The binder covered a largely helical surface of nucleoside 2-deoxyribosyltransferase. One target helix presented arginine and lysine side chains beside a small nonpolar patch of leucine and cysteine, with proline-containing loops and another helical segment nearby. The binder, an 80-residue minibinder, met this surface with its first and second helices.

Target sequence: MKIYIAGGVTDVPDSEAQFKRAALKIQCIGHVPVHTLMLPEGLSEQGYMDIAMAMIREVDAIYCLPNWKTSVDAFAEVAYAKKLHWPVFHNIQQIKHRFRF

Starting binder sequence: SAKAFRRALRIKLPELIQDRADFRQLRAELVRAGKPGGPQDIRQFDQQLREIRRTMKTTRRDLVEVEPFVEAAIARGDPN

Backbone model:
Amino acid sequence: MKIYIAGGVTDVPDSEAQFKRAALKIQCIGHVPVHTLMLPEGLSEQGYMDIAMAMIREVDAIYCLPNWKTSVDAFAEVAYAKKLHWPVFHNIQQIKHRFRF
Amino acid sequence: SAKAFRRALRIKLPELIQDRADFRQLRAELVRAGKPGGPQDIRQFDQQLREIRRTMKTTRRDLVEVEPFVEAAIARGDPN
Repeated sequence: MKIYIAGGVTDVPDSEAQFKRAALKIQCIGHVPVHTLMLPEGLSEQGYMDIAMAMIREVDAIYCLPNWKTSVDAFAEVAYAKKLHWPVFHNIQQIKHRFRF
Repeated sequence: SAKAFRRALRIKLPELIQDRADFRQLRAELVRAGKPGGPQDIRQFDQQLREIRRTMKTTRRDLVEVEPFVEAAIARGDPN
């Protein structure tokens, strides 16, 4: 499955490490991680949001980092995924249980 | 604000503890499976475990060090 990672970036000094750890765990259990930190720096704020929503429509599920509720962007991303009726995961065990690979 | 910083650290520490548990479990699974490329994957997990340990240490230190600033903010009546 393709799984979008939602989490705070602004004012989160270790955000890159958080996304990398989540992505590595998702890859290890046989799924494809997708997130906006793959994108180059320097895009507009609207550009990042437009791409994020397109990525969310392309994936099959969303994975929430613990700080997602304190990020306006991540909160909106999760709400969009819920509107699409995508599964929402908060830990790797929920993914493993759902898709036993 | 000191209160907001403490709140962020209180979210971060349980996340690091869970990540450590997850990486330990996934590492054990890789070792048992004998997966091709396994030694490189294990080294990558061991690198992440070392980074988690270092970050947990500094996060715990920061939680101790922020507390006087939070107490001072409460004494001043600061909302944040």

All structures and binding effects described here were predicted by computation, and none was measured. Each round compared one mutation with the parent sequence, meaning the best design up to that point.

## Round 1: I11L

In the binder's first helix, I11L replaced an isoleucine that rested against target Pro66. All told, the variant was predicted to bind about as well as the parent sequence, which was retained. Leu11 made no lasting contact with the target, suggesting that the proline contact contributed little in this setting.

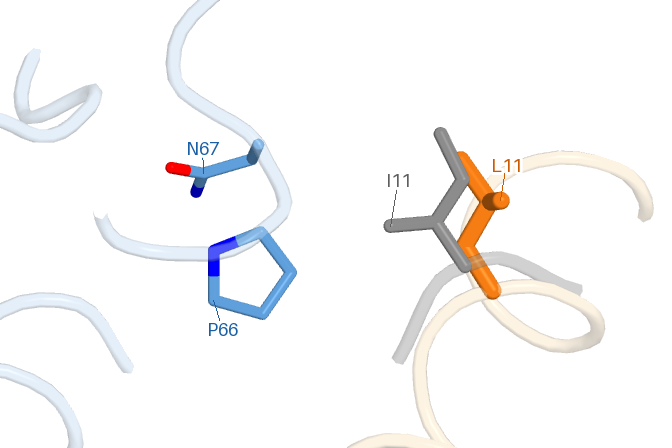
I11L near target Pro66 and Asn67, with the old side chain in gray, the new one in orange and target residues in blue. In every panel, a dashed line is a polar contact in that particular model; the text follows the consensus of the predictions, so the two can differ.

## Round 2: Q25A

Binder Gln25, also in the first helix, formed a hydrogen bond with target Gln93, and Q25A removed its amide. The best estimate from the models was that binding remained essentially unchanged, and the mutation was not kept. Alanine had no consistent partner, so the hydrogen bond appeared dispensable.

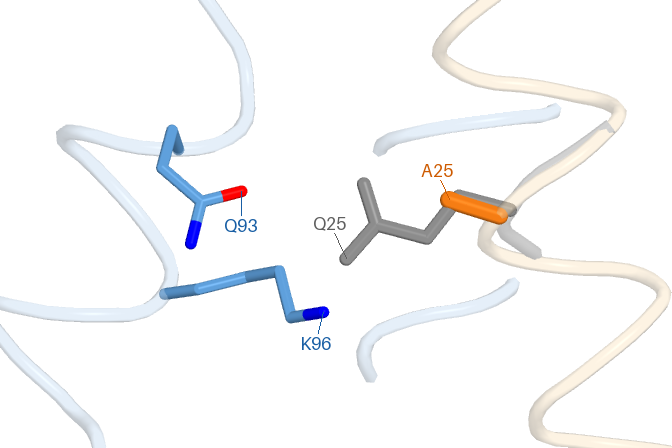
Q25A with target Gln93 and Lys96.

## Round 3: Q44R

Q44R placed arginine in the binder's second helix, where glutamine had touched target Leu24. Relative to the parent sequence, the modelled interaction was neither stronger nor weaker, and glutamine stayed. Arginine still met Leu24, probably through the nonpolar stem that both side chains possess. Elsewhere, binder Leu26 reached target Ile92, while binder Ile11 left target Pro66.

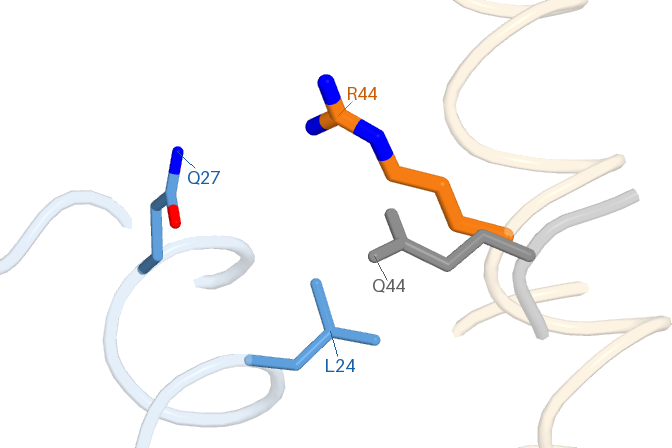
Q44R beside target Leu24 and Gln27.

## Round 4: D19I

D19I replaced a first-helix aspartate that lay against target Arg21 and formed salt bridges with it and target Lys25. When this mutation was made, predicted binding fell sharply, and it was discarded. The variant could not be placed reliably on the target. A likely cause was that isoleucine offered no negative charge to complement these basic residues.

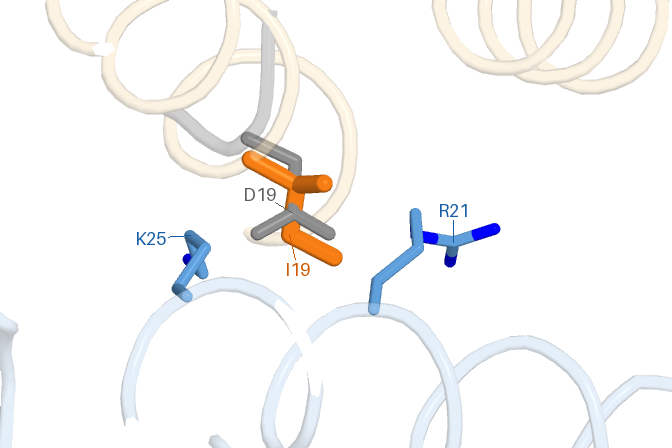
D19I near target Arg21 and Lys25, with the variant superimposed on the earlier design's pose.

## Round 5: L26Q

L26Q introduced a polar amide where binder Leu26, in the first helix, had nestled against target Lys25 and Cys28. The mutation seemed to diminish predicted affinity greatly and was rejected. No dependable binding arrangement emerged. Glutamine was presumably a poor substitute for a hydrocarbon covering the cysteine and the lysine's aliphatic stem.

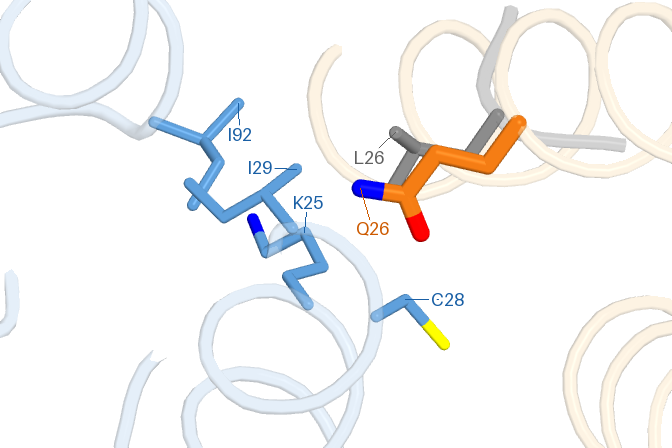
L26Q among target Lys25, Cys28, Ile29 and Ile92.

## Round 6: L30P

L30P changed a first-helix leucine that had no persistent contact with the target. Overall, the variant was expected to bind much as before, and the parent sequence stood. Proline likewise made no regular contact. Although it usually disrupts helices, it may have been tolerated because it lay beyond this helix's contacting residues.

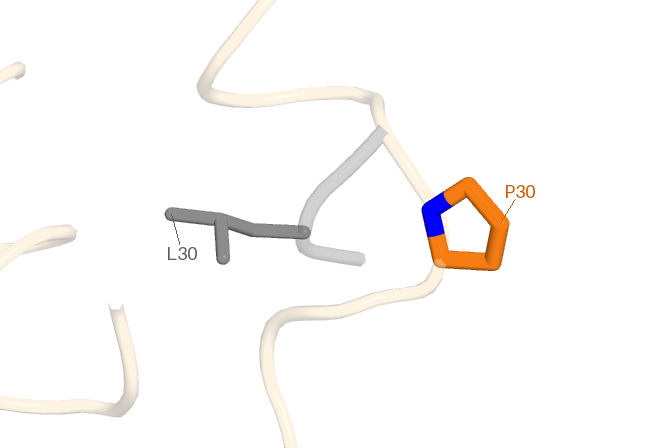
L30P with the old binder superimposed on the new pose and no target residue near enough to draw.

## Round 7: L26Y

L26Y substituted an aromatic ring for the binder leucine that touched target Lys25 and Cys28. The prediction was that this weakened binding, so leucine remained. Tyrosine reached the same residues, and the contacts alone did not explain the loss. Taken with L26Q, the result suggested a preference for a fully nonpolar side chain of moderate size.

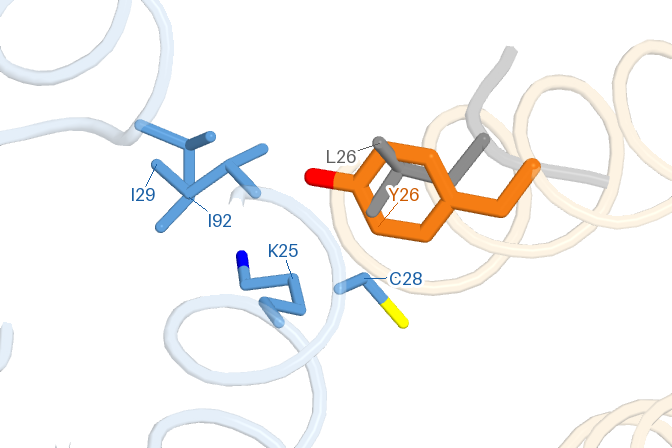
L26Y among target Lys25, Cys28, Ile29 and Ile92.

## Round 8: Q48M

Q48M replaced a second-helix glutamine that only grazed target Lys20, Arg21 and Leu24. Compared with the parent sequence, the computed interaction was about equally strong, and the mutation was set aside. Methionine settled against Lys20 and Arg21, but closer contact with these flexible, charged side chains apparently offered little.

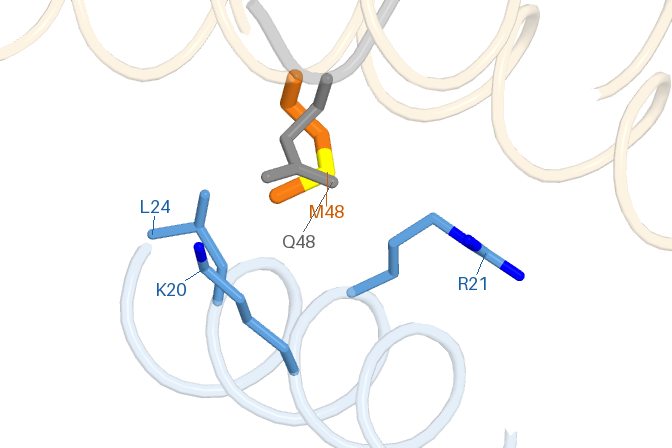
Q48M beside target Lys20, Arg21 and Leu24.

## Round 9: Q25H

Q25H put histidine in place of the binder glutamine that was hydrogen-bonded to target Gln93. With this substitution, predicted binding held steady, and the parent sequence was kept. Histidine formed a hydrogen bond with target Lys96 instead. Given the alanine result, neither bond seemed to matter much.

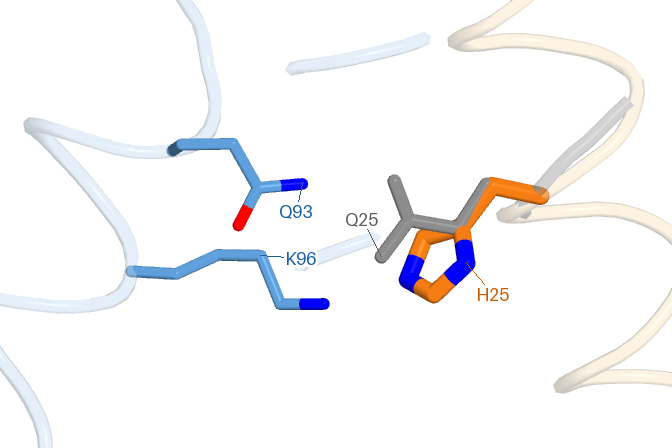
Q25H with target Gln93 and Lys96.

## Round 10: E15A

E15A shortened a first-helix glutamate that touched target Gln18 and Pro66 and formed a hydrogen bond with the former. The mutation appeared to enhance modelled affinity and entered the parent sequence. Alanine retained only the Pro66 contact, so the gain was not evident from the contacts. It may have spared the cost of partly burying a charge, or stabilized the binder helix.

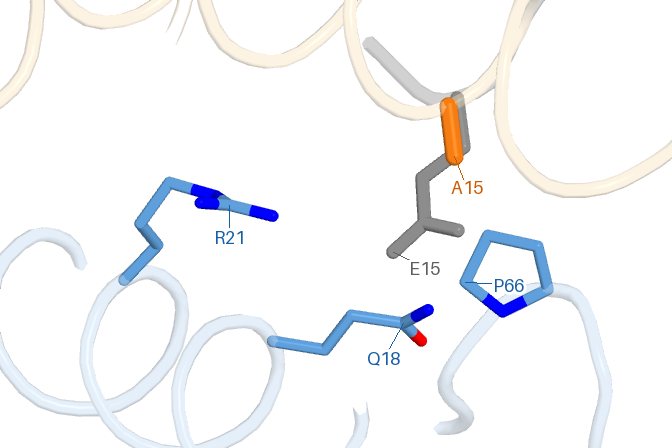
E15A near target Gln18, Arg21 and Pro66.

## Round 11: Q25E

On the E15A background, Q25E gave a negative charge to the binder's hydrogen-bonding partner for target Gln93. On balance, the variant was predicted to bind no differently and was not adopted. Glutamate preserved that bond and added a salt bridge to target Lys96, perhaps too exposed to water to help. Binder Phe45 also took over from binder Gln48 against target Leu24.

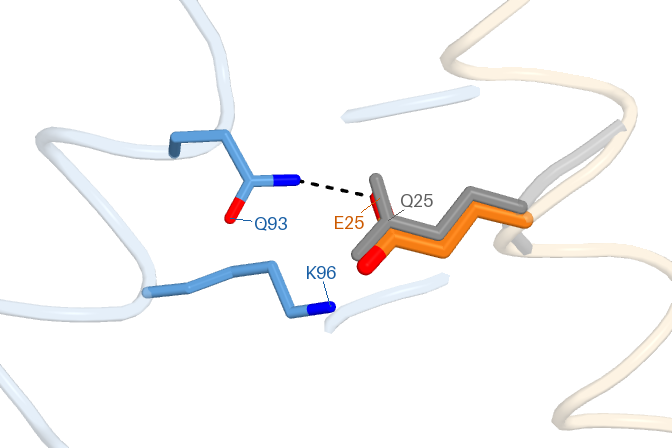
Q25E with target Gln93 and Lys96.

## Round 12: E29I

E29I removed the first-helix glutamate that formed a salt bridge with target Lys96. The models indicated that this weakened binding severely, and glutamate was retained. Isoleucine leaned on target Phe101, and binder Leu30 met target Cys28. These nonpolar contacts apparently could not make up for the lost charge pair.

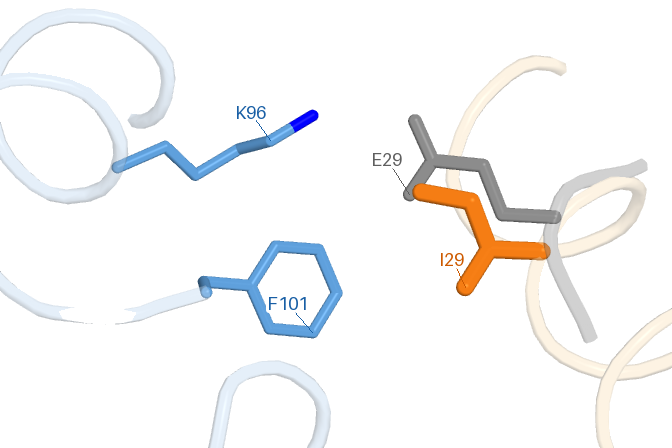
E29I near target Lys96 and Phe101.

## Round 13: D22T

D22T exchanged a first-helix aspartate, which lay against target Lys25 and paired with its charge, for threonine. Relative to the parent sequence, the predicted interaction became far weaker, and the mutation was dropped. Threonine touched target Lys25 and Ile92 but could not form the salt bridge, the probable source of the penalty. Binder Asp19 also lost its close packing with target Arg21, and binder Phe45 replaced binder Gln48 against target Leu24.

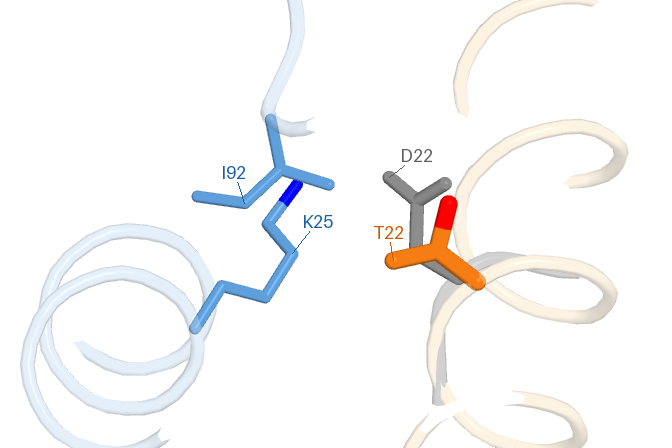
D22T beside target Lys25 and Ile92.

## Round 14: K12L

K12L replaced a first-helix lysine that, in the current parent sequence, rested against target Asp14. Once this mutation was made, predicted binding rose markedly, and it was carried forward with E15A. Leucine contacted target Pro13, Asp14 and Gln18. Binder Ala8 and Thr55 now reached target Pro13 and Asp14, respectively, while target Leu24 again exchanged binder Gln48 for Phe45. A compact nonpolar side chain plausibly let both binder helices sit closer to this target loop.

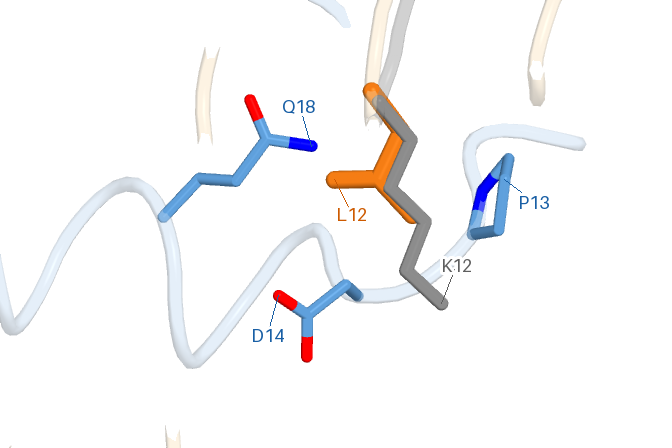
K12L with target Pro13, Asp14 and Gln18.

## Round 15: Q25D

In the K12L/E15A binder, Q25D substituted a short acidic side chain for the glutamine bonded to target Gln93. It seemed to leave computed affinity intact and was not retained. Aspartate found no stable partner, reinforcing the inference that this position contributed little.

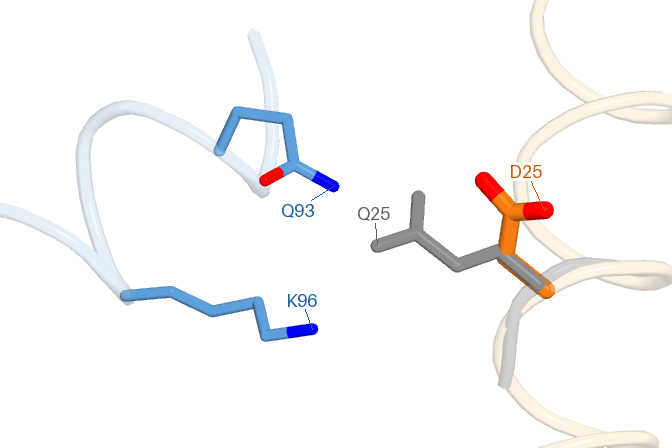
Q25D with target Gln93 and Lys96.

## Round 16: F45A

F45A removed a second-helix aromatic ring that covered target Leu24 and Cys28. All told, the variant was predicted to bind about as strongly as the parent sequence, which stayed in place. Alanine merely brushed Leu24, but binder Asp41 gained a hydrogen bond to target Gln27 and contact with Cys28. These additions may have offset the loss of the ring.

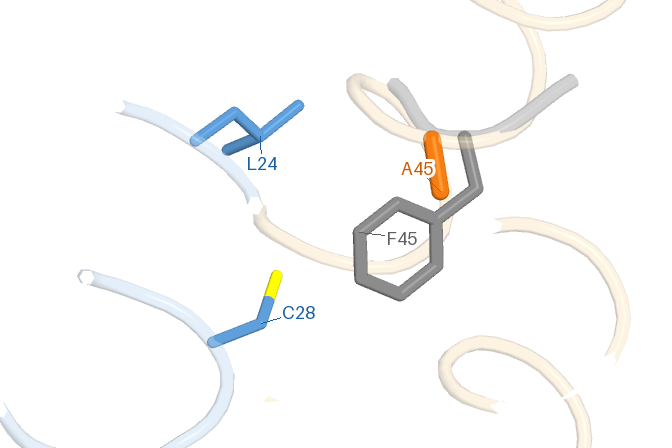
F45A beside target Leu24 and Cys28.

## Round 17: Q44V

Q44V placed a small, branched side chain where binder Gln44 met target Leu24. The expectation from modelling was that binding scarcely changed, so glutamine was kept. Valine maintained the contact, as arginine had, suggesting a permissive position. Binder Gln40 reached target Cys28, and binder Gln48 took the place of binder Phe45 against Leu24.

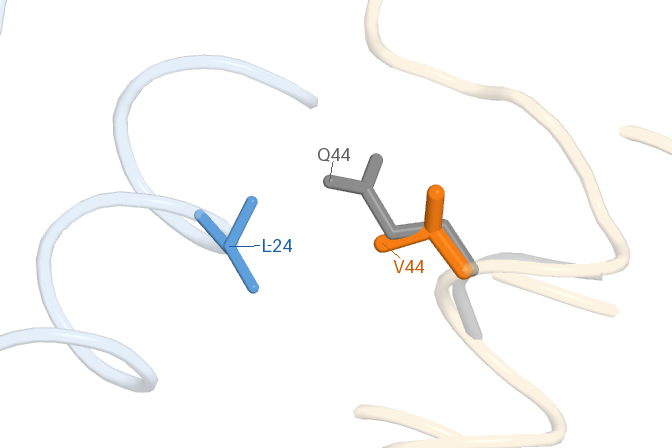
Q44V beside target Leu24.

## Round 18: F45I

F45I substituted isoleucine for the binder phenylalanine lying across target Leu24 and Cys28. Relative to the parent sequence, the predicted interaction was stronger, and the mutation was adopted. Isoleucine held on to Cys28, binder Asp41 gained the contacts seen with alanine, and binder Gln44 formed a hydrogen bond with target Gln27. Removing the ring may have let the helix approach Gln27, while isoleucine, unlike alanine, remained large enough to cover the cysteine.

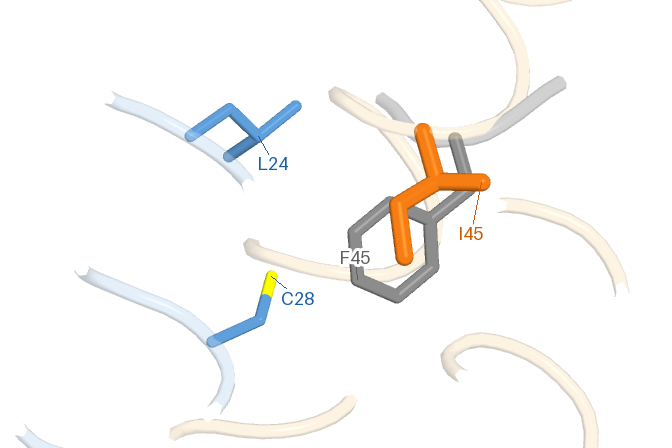
F45I beside target Leu24 and Cys28.

## Round 19: D22T

D22T was made in the K12L/E15A/F45I binder, where Asp22 still adjoined target Lys25 and formed a salt bridge with it. With threonine in place, predicted binding went down, and aspartate was retained. Threonine touched Lys25 without pairing with its charge, and binder Gln48 gained contact with target Leu24. The penalty was milder than in round 13 but again pointed to the missing salt bridge.

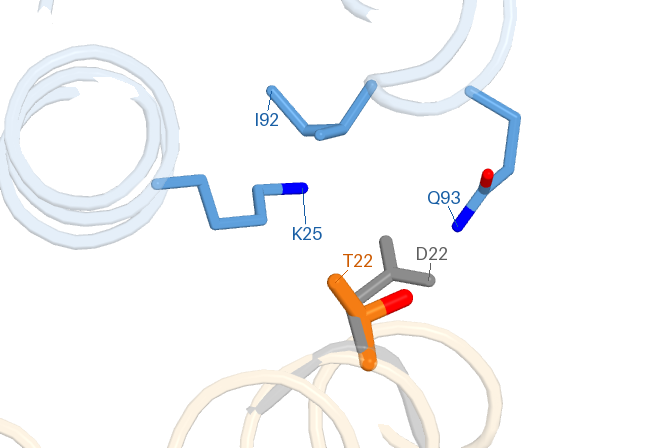
D22T near target Lys25, Ile92 and Gln93.

## The preferred design and the needs of the target

The best design in the series carried K12L/E15A/F45I and was predicted to bind far more strongly than the starting sequence, with a confidently modelled interface.

Final binder sequence: SAKAFRRALRILLPALIQDRADFRQLRAELVRAGKPGGPQDIRQIDQQLREIRRTMKTTRRDLVEVEPFVEAAIARGDPN

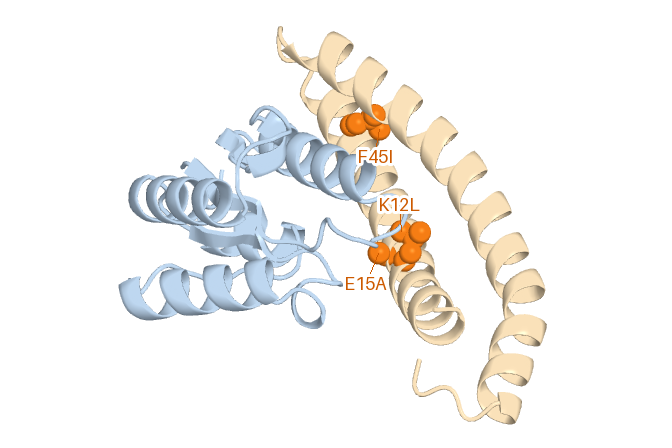
The whole final complex, with the target in pale blue, the binder in pale orange and the side chains of K12L/E15A/F45I as orange spheres.

The predictions favored a first helix that presented acidic side chains to the target's basic residues: binder Asp19 to target Arg21 and Lys25, binder Asp22 to target Lys25, and binder Glu29 to target Lys96. Among these, binder position 26 was best served by leucine. Binder Phe23 lay against target Arg21, Leu24 and Lys25, although its importance was never tested.

Around this core, the models preferred nonpolar side chains of modest size: leucine at binder position 12 against the target's Pro13 and Asp14 loop, alanine at position 15 beside target Pro66, and isoleucine at position 45 over target Cys28. Binder positions 11, 25, 30, 44 and 48 tolerated the substitutions tried without benefiting, even when new contacts formed. The changes to avoid, according to the predictions, were uncharged replacements for the acids at binder positions 19, 22 and 29, and polar or bulky aromatic side chains at position 26.